# Tuning a nanobody against a Helicobacter GntR regulator

The target is a GntR family transcriptional regulator from an unclassified Helicobacter. The site comprises its last helix, the tail that follows and a neighbouring helix-and-loop patch.

Target sequence: MSQNTTNSGKQVYQYIIESIKNATMPPGFRIKENDLVKNTGLSRTPIREAISILINEGLITNDQKRGLIITELDQSMIAQLYEMREVLEGAAARLAAQHASDVEIGILENILTKQSQLNTLEEIIKNNKIFHNTLYQCAHNKFLLKTIQEIENSLLLLGTTTLSYPDRQLQSHQEHLQILNALKNRDSKKAKEFAQIHIKEAYKIRLNRFLIERIDF

Starting nanobody: QVQLVESGGGSVQAGGSLRLSCAASGYTSSIFAVAWFRQAPGKGDERVAVIIKYEGLTNYADSVKGRFTISQDNAKNTVYLQMNSLKPEDTALYYCASARNWNSLRDFDNWGQGTQVTVSS

This is the structural model for those sequences.
């Protein structure tokens, strides 16, 4: 049952990432090496390697009272995250309008056409991620892509997708269509503006979720 | 500007259920959130449930969690409070309030007159 030792740290890393995604290790969850040994069947060395990487990435924090925890974002950090998302996603759309091939724009259109045919939340979430990743690649700027991908890891800490709300699914789809139409017209200024609006709307929903969870009864 | 009218109150035996309605009229597009409150005899006001109308996000007081459900029908401009497994201590005047933003959730902009719920053993 032993793992490939060159990949064992990567396996622990992926186990923790999946645990964050499915909320079995939510923000504030205490990380204990003994539990990770039991749950992965791997030794402490690859576990410590994965934890070190996650600390450097900001997904695990050393809390004075609780030890190692899955990082908790406060309201200010969520605002800062979305300020950077707005800048980066606007740039991605602007560059995509300039640099995407007609074939790539067609791929984006097919992804959005498929969206209306999907029946489950899981399929909708997956297709949404495919749309955004494809859009970032259409910018043809590998430094931008890398920076966006690093910020996307922090989004895991925000928990449940806003796409779980049917009104948001429809609104988000319309926002994506506006971006696509700007790309089809090679209108880089409109592509940037529509992407920024899209991020601002997503931020409003995340903020409302953060606040209602903390309302004092 | 916004007017709120509650209905659905009444008398029910312990263990029973009631559904309250909060119908909004007037400038309903300004409503960001609706909350249900109750005032039991000799007690202060207690906020029991809140809903953010656009997103449908909800939260509840611990005293009603798992028994009460707040919901909405935006086409009818109505917010509901489904009350299950009712107890005598749930006896109160129930009323709704609306807020136009997060800041208004402390003082609420508009208040209904309330509907009486009486739970007998």
């Amino acid at each position: 049952m032993s793992q490939n030792t060159t990949n064992s740290g990567k396996q622990v890393y992926q186990y923790i990432i999946e645990s964050i995604k499915n909320a079995t290790m939510p923000p504030g969850f205490r990380i204990k090496e003994n539990d990770l040994v039991k749950n992965t069947g791997l030794s402490r060395t690859p576990i410590r390697e994965a934890i070190s990487i996650l600390i450097n990435e900001g997904l695990i924090t050393n809390d004075q009272k609780r030890g190692l925890i899955i990082t908790e974002l406060d309201q200010s950090m969520i605002a800062q995250l979305y300020e950077m998302r707005e800048v980066l996603e606007g740039a991605a759309a602007r560059l995509a309008a300039q640099h995407a091939s007609d074939v790539e724009i067609g791929i984006l259109e097919n992804i959005l056409t498929k969206q209306s045919q999907l029946n489950t939340l899981e399929e909708i979430i997956k297709n949404n991620k495919i749309f955004h990743n494809t859009l970032y690649q259409c910018a043809h700027n590998k430094f931008l892509l890398k920076t966006i991908q690093e910020i996307e890891n922090s989004l895991l800490l925000l928990g449940t997708t806003t796409l779980s709300y049917p009104d948001r699914q429809l609104q988000s789809h319309q926002e994506h269509l506006q971006i696509l139409n700007a790309l089809k017209n090679r209108d880089s200024k409109k592509a940037k503006e529509f992407a920024q609006i899209h991020i601002k709307e997503a931020y409003k929903i995340r903020l409302n979720r953060f606040l209602i969870e903390r309302i004092d009864f | 500007q916004v007017q709120l009218v509650e209905s659905g109150g009444g008398s029910v035996q312990a263990g029973g259920s009631l559904r309250l309605s909060c119908a909004a009229s007037g400038y309903t597009s300004s409503i960001f959130a609706v909350a249900w409150f109750r005032q039991a005899p000799g007690k202060g006001d207690e906020r029991v449930a809140v809903i953010i109308k656009y997103e449908g996000l909800t939260n509840y007081a611990d005293s009603v969690k798992g028994r009460f459900t707040i919901s909405q029908d935006n086409a009818k401009n109505t917010v509901y409070l489904q009350m299950n497994s009712l107890k005598p201590e749930d006896t109160a005047l129930y009323y709704c309030a609306s807020a136009r933003n997060w800041n208004s959730l402390r003082d609420f902009d508009n208040w209904g007159q309330g509907t009486q719920v009486t739970v007998s053993s």

Nothing here is tested at the bench: structures and effects on binding are all model predictions. Numbering runs sequentially along each chain, with no antibody scheme. Below, residues numbered up to 105 are the nanobody's, and those from 165 upward are the target's.

## CDR2 and CDR3 along the last helix and tail

The first mutant combines V50M, L57Y and N59G in CDR2. Val50 and Asn59 rest against the target's tail at Ile215 and Phe217, Asn59 hydrogen-bonds to the Ile212 backbone, and Leu57 sits among Tyr165, Asn208, Arg209 and Ile212. The combination is expected to reduce affinity sharply. No reliable binding pose emerges, but losing the amide while enlarging two neighbours plausibly spoils the fit.

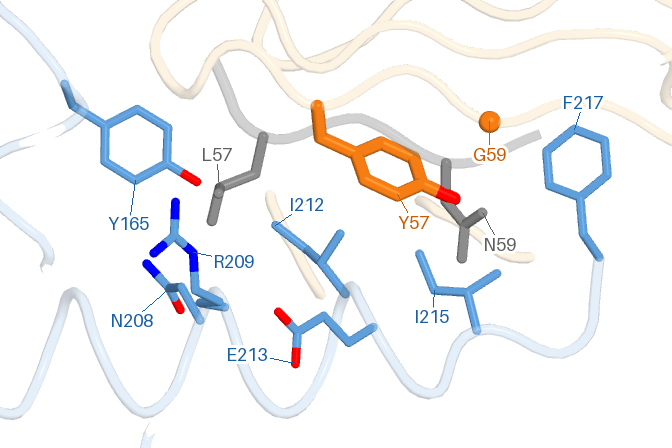
L57Y and N59G near target Tyr165, Ile212 and Phe217, with old side chains gray, new ones orange and target residues blue. In every panel, a dashed line is a polar contact in that particular model; some don't hold up in repeat predictions, and the text doesn't count them.

Next come I52T and L105K. Ile52 leans on target Ile212, while Leu105 in CDR3 only grazes Ile215. This pair is expected to reduce affinity. The new contacts are uncertain, though both mutations put polar groups beside isoleucines, which cannot replace the water those groups would shed.

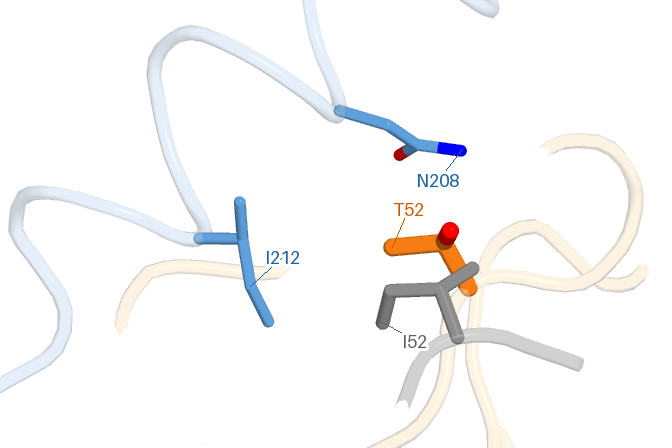
I52T beside target Asn208 and Ile212.

V50P, Y54F and W102Y alter the valine on the tail, a tyrosine that brushes target Asp167, and a tryptophan that covers Asn208, Leu211 and Ile212 and hydrogen-bonds to Asn208. A large reduction in affinity is expected, and the nanobody cannot be placed reliably. Proline may distort the strand at position 50, although its effect is not isolated.

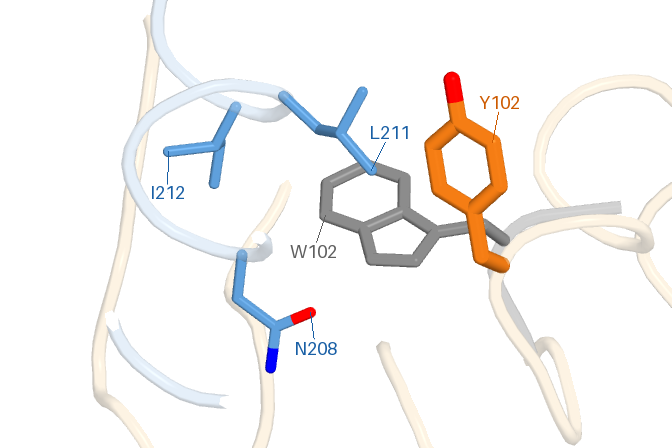
W102Y overlaid on the earlier pose, with target Asn208, Leu211 and Ile212.

E55D and N59Y change two hydrogen-bonding residues. Glu55 touches target Ile205 and bonds to Asn208, while Asn59 bonds to the Ile212 backbone. Predicted affinity falls steeply. With no dependable pose, I can only infer that aspartate reaches less far and that tyrosine cannot reproduce the amide's geometry.

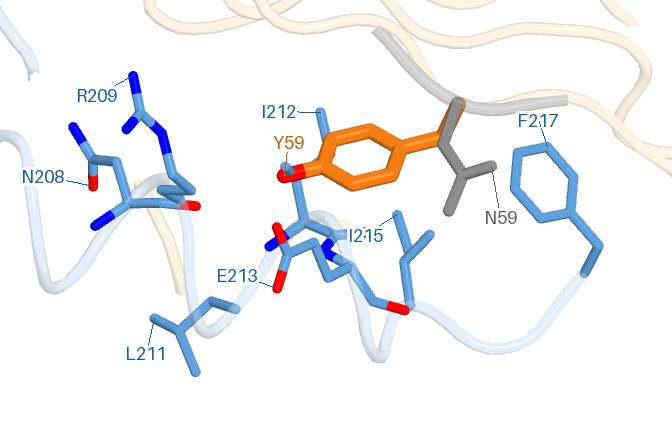
N59Y overlaid on the earlier pose, near target Ile212, Ile215 and Phe217.

E55D returns with L57Y and W102L, replacing three side chains that all contact target Asn208. This mutant is expected to reduce affinity greatly, and its placement is unresolved. Both hydrogen bonds to Asn208 may be lost with no better packing in return.

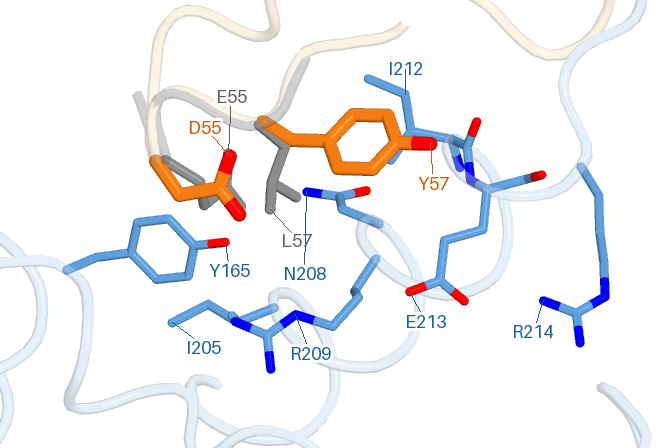
L57Y and E55D overlaid on the earlier pose, around target Tyr165, Ile205 and Asn208.

Another mutant carries V50W, T58M and W102M. Val50 meets the target's tail, Thr58 skims Ile212, and Trp102 lies along the last helix. Much weaker binding is predicted, without a trustworthy pose. One suspect is tryptophan, which needs far more room than valine.

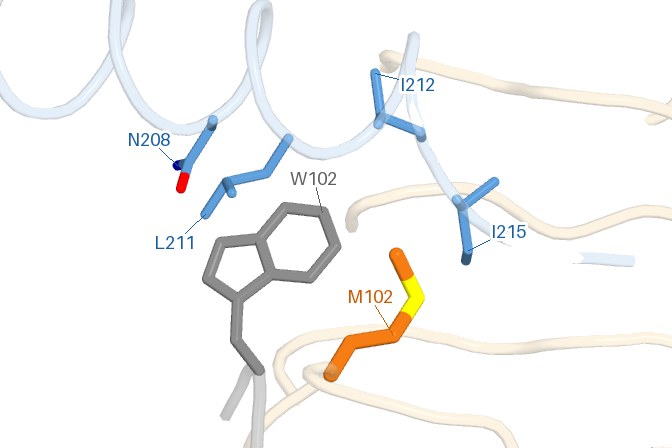
W102M overlaid on the earlier pose, facing target Asn208, Leu211 and Ile212.

## CDR1 and CDR2 around target Asn208 and Ile212

F32W enlarges the CDR1 ring touching target Asn208, while V50T and I52V alter the contacts with the tail and Ile212. Together they are expected to reduce affinity substantially. The resulting geometry is unclear, but a hydroxyl at 50 and one less carbon at 52 could erode the hydrophobic patch.

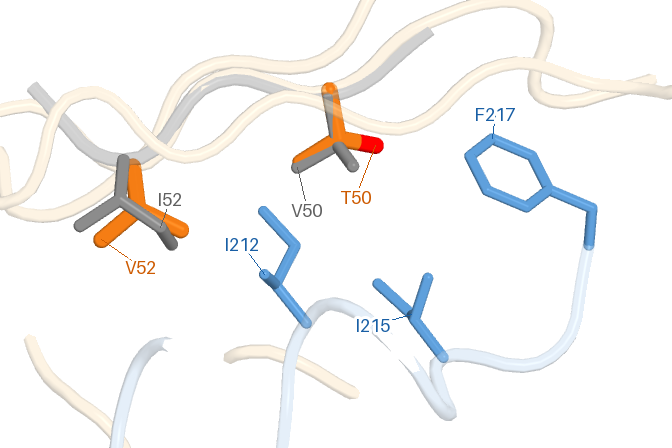
V50T and I52V overlaid on the earlier pose, against target Ile212, Ile215 and Phe217.

Y54F removes the hydroxyl from the tyrosine near target Asp167, and L57K replaces the leucine between Tyr165 and the last helix. The expected loss of affinity is large. No convincing pose is found; lysine would bring positive charge close to target Arg209, which may be unfavourable.

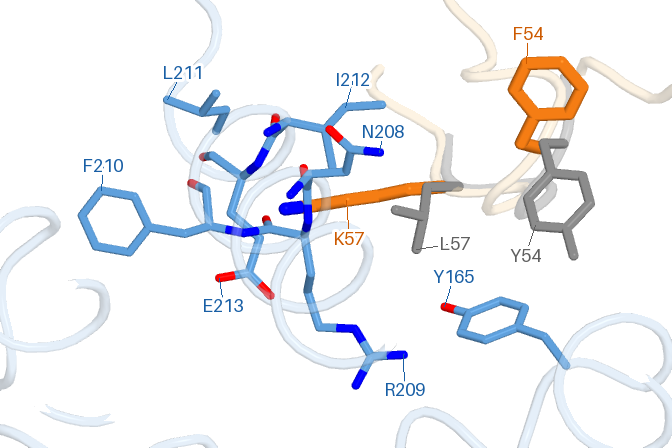
L57K and Y54F overlaid on the earlier pose, near target Tyr165, Arg209 and Ile212.

With F32N, V50M and L105M, the contacts in play are Phe32 on target Asn208, Val50 on the tail and Leu105's light touch on Ile215. Affinity is predicted to drop markedly, and the binding mode is uncertain. Losing the ring's surface or crowding the tail could each contribute.

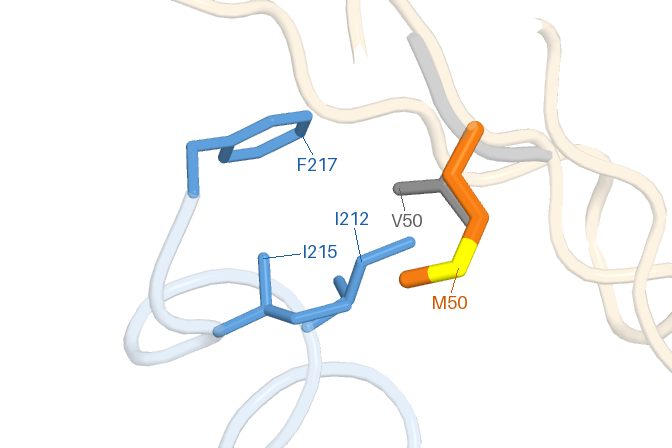
V50M overlaid on the earlier pose, beside target Ile212, Ile215 and Phe217.

Y54L and N59Y replace the ring near target Asp167 and the amide bonded to the Ile212 backbone. They are expected to reduce affinity severely. There are no reliable new contacts to read, but both N59Y mutants fare poorly, consistent with a need for that hydrogen bond. The starting nanobody remains the best design so far.

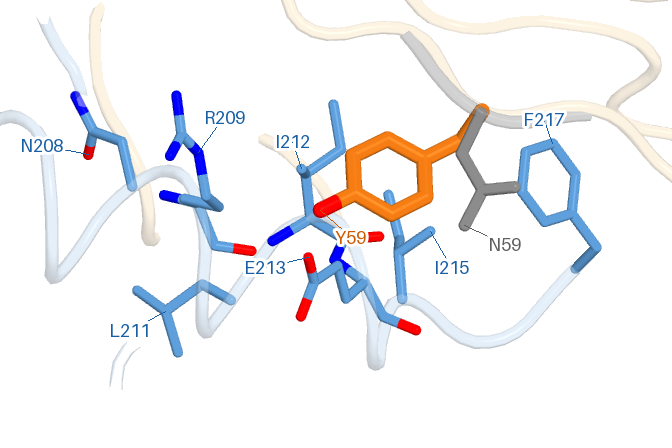
N59Y overlaid on the earlier pose, with target Ile212, Glu213 and Phe217.

L57F and L105M exchange two leucines, one nestled among target Tyr165, Asn208, Arg209 and Ile212, the other just reaching Ile215. This mutant is expected to enhance affinity and becomes the best design so far, so both mutations carry forward. Phe57 contacts Ile205, Asn208, Arg209 and Ile212, while Met105 still only grazes Ile215. A flat, nonpolar ring covering more of the helix is a plausible reason, though neither mutation is tried alone.

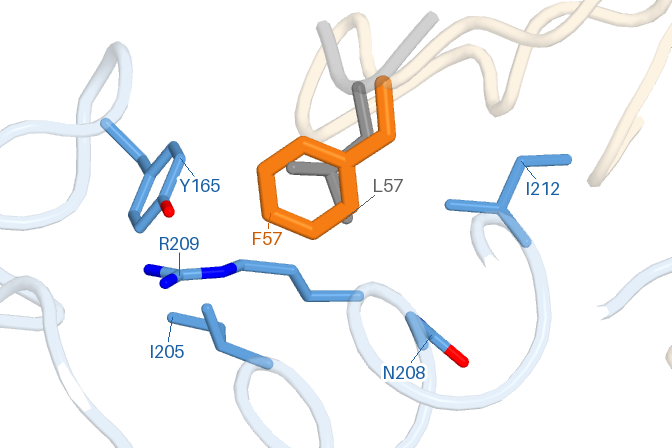
L57F among target Tyr165, Ile205, Asn208, Arg209 and Ile212.

On that background, F32Y, I52Q and N59M change the ring on target Asn208, the isoleucine on Ile212 and the asparagine bonded to Ile212's backbone. A strong reduction in affinity is expected. The pose is unresolved, but methionine cannot donate that hydrogen bond, and glutamine probably suits Ile212 poorly.

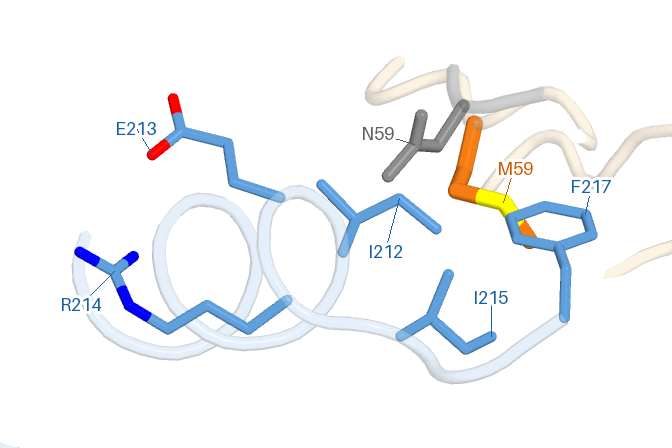
N59M overlaid on the earlier pose, near target Ile212, Ile215 and Phe217.

## The flanks at target Ile205 and Leu211

E55Q neutralises the glutamate contacting target Ile205 and Asn208, and F57L turns the ring on the last helix back into leucine. Predicted affinity is essentially unchanged, so neither mutation is kept. Gln55 retains the Ile205 contact and the Asn208 hydrogen bond, Leu57 regains its original partners, and Tyr54 loses a hydrogen bond it had made to target Gln171. The charge at 55 looks dispensable, although the two mutations might offset each other.

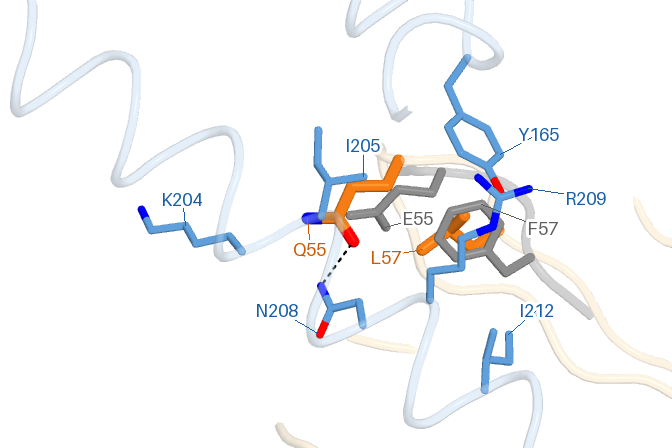
F57L and E55Q beside target Tyr165, Ile205 and Asn208.

N101S and W102S both lie in CDR3. Asn101 has no persistent target contact, whereas Trp102 bonds to Asn208 and covers Leu211 and Ile212. The pair is expected to reduce affinity heavily, leaving no dependable pose. Lost tryptophan packing may matter in this background, or Asn101 may help shape the loop.

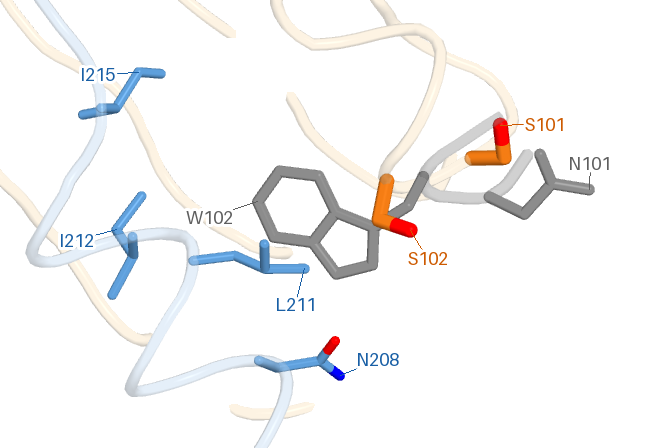
W102S and N101S near target Asn208, Leu211, Ile212 and Ile215.

E55P, W102S and M105L replace both side chains that hydrogen-bond to target Asn208, along with the methionine skimming Ile215. This mutant is expected to enhance affinity greatly, and all three mutations are kept. Pro55 sits against target Tyr165 and Ile205. Ser102 hardly reaches Leu211, but Leu105 now lies against Leu211, Ile212 and Ile215. Elsewhere, Ile52 gains contact with Asn208, and Tyr54 with Arg168 and Gln171.

Proline may hold the CDR2 turn in a useful shape, while the smaller residue at 102 may let Leu105 move in. Since W102S also appears in the preceding mutant, its effect may depend on the accompanying mutations, and it cannot be credited alone.

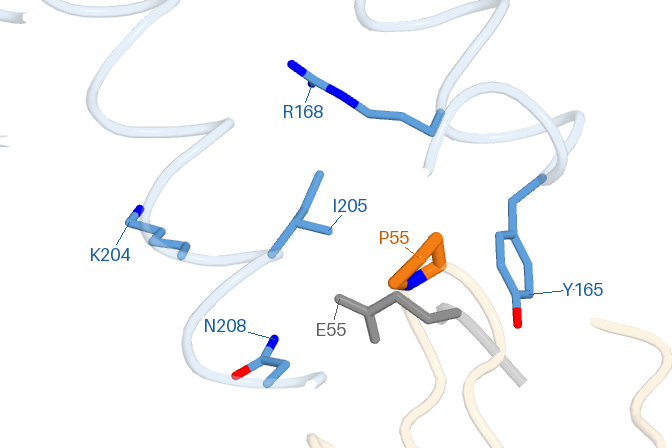
E55P with target Tyr165, Arg168, Ile205 and Asn208.

## The interface as a whole

That mutant is the best design overall. It differs from the start by E55P, L57F and W102S, with a confidently modelled interface and much higher expected affinity.

Final nanobody: QVQLVESGGGSVQAGGSLRLSCAASGYTSSIFAVAWFRQAPGKGDERVAVIIKYPGFTNYADSVKGRFTISQDNAKNTVYLQMNSLKPEDTALYYCASARNSNSLRDFDNWGQGTQVTVSS

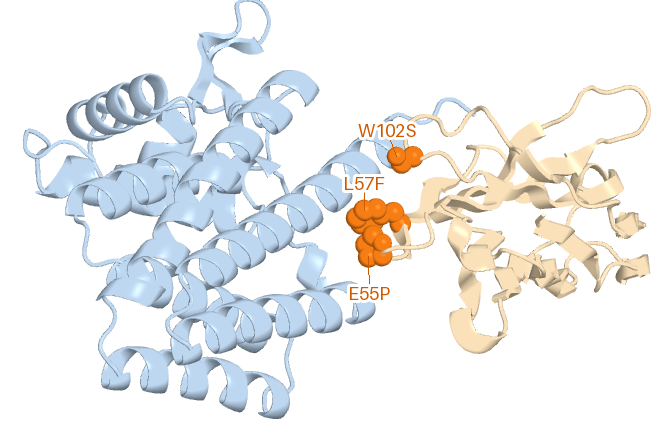
The final complex, with the target pale blue, the nanobody pale orange and side chains that differ from the start as orange spheres.

The predictions favor a largely nonpolar surface wrapped around target Ile212 and the tail's Ile215 and Phe217. On the nanobody, that means aliphatic Val50, Ile52 and Leu105, with framework Ala61 against Phe217. Asn59 and framework Arg47 add hydrogen bonds to the target backbone at Ile212 and Asp216, respectively. Further along the helix, the preferred set is Phe32 on Asn208, Phe57 spanning Tyr165 and the helix face, compact Pro55 by Ile205, and Tyr54 bonding to Gln171. A small residue at 102 is favored only in the combination with Pro55, Asn101 and Leu105.

The predictions disfavor mutants with bulky residues, proline or threonine at 50, polar residues at 52, lysine or tyrosine at 57, or any tried replacement of Phe32, Tyr54 or Asn59. Those mutations always come with others, so treat each as a caution whose individual cost is unknown.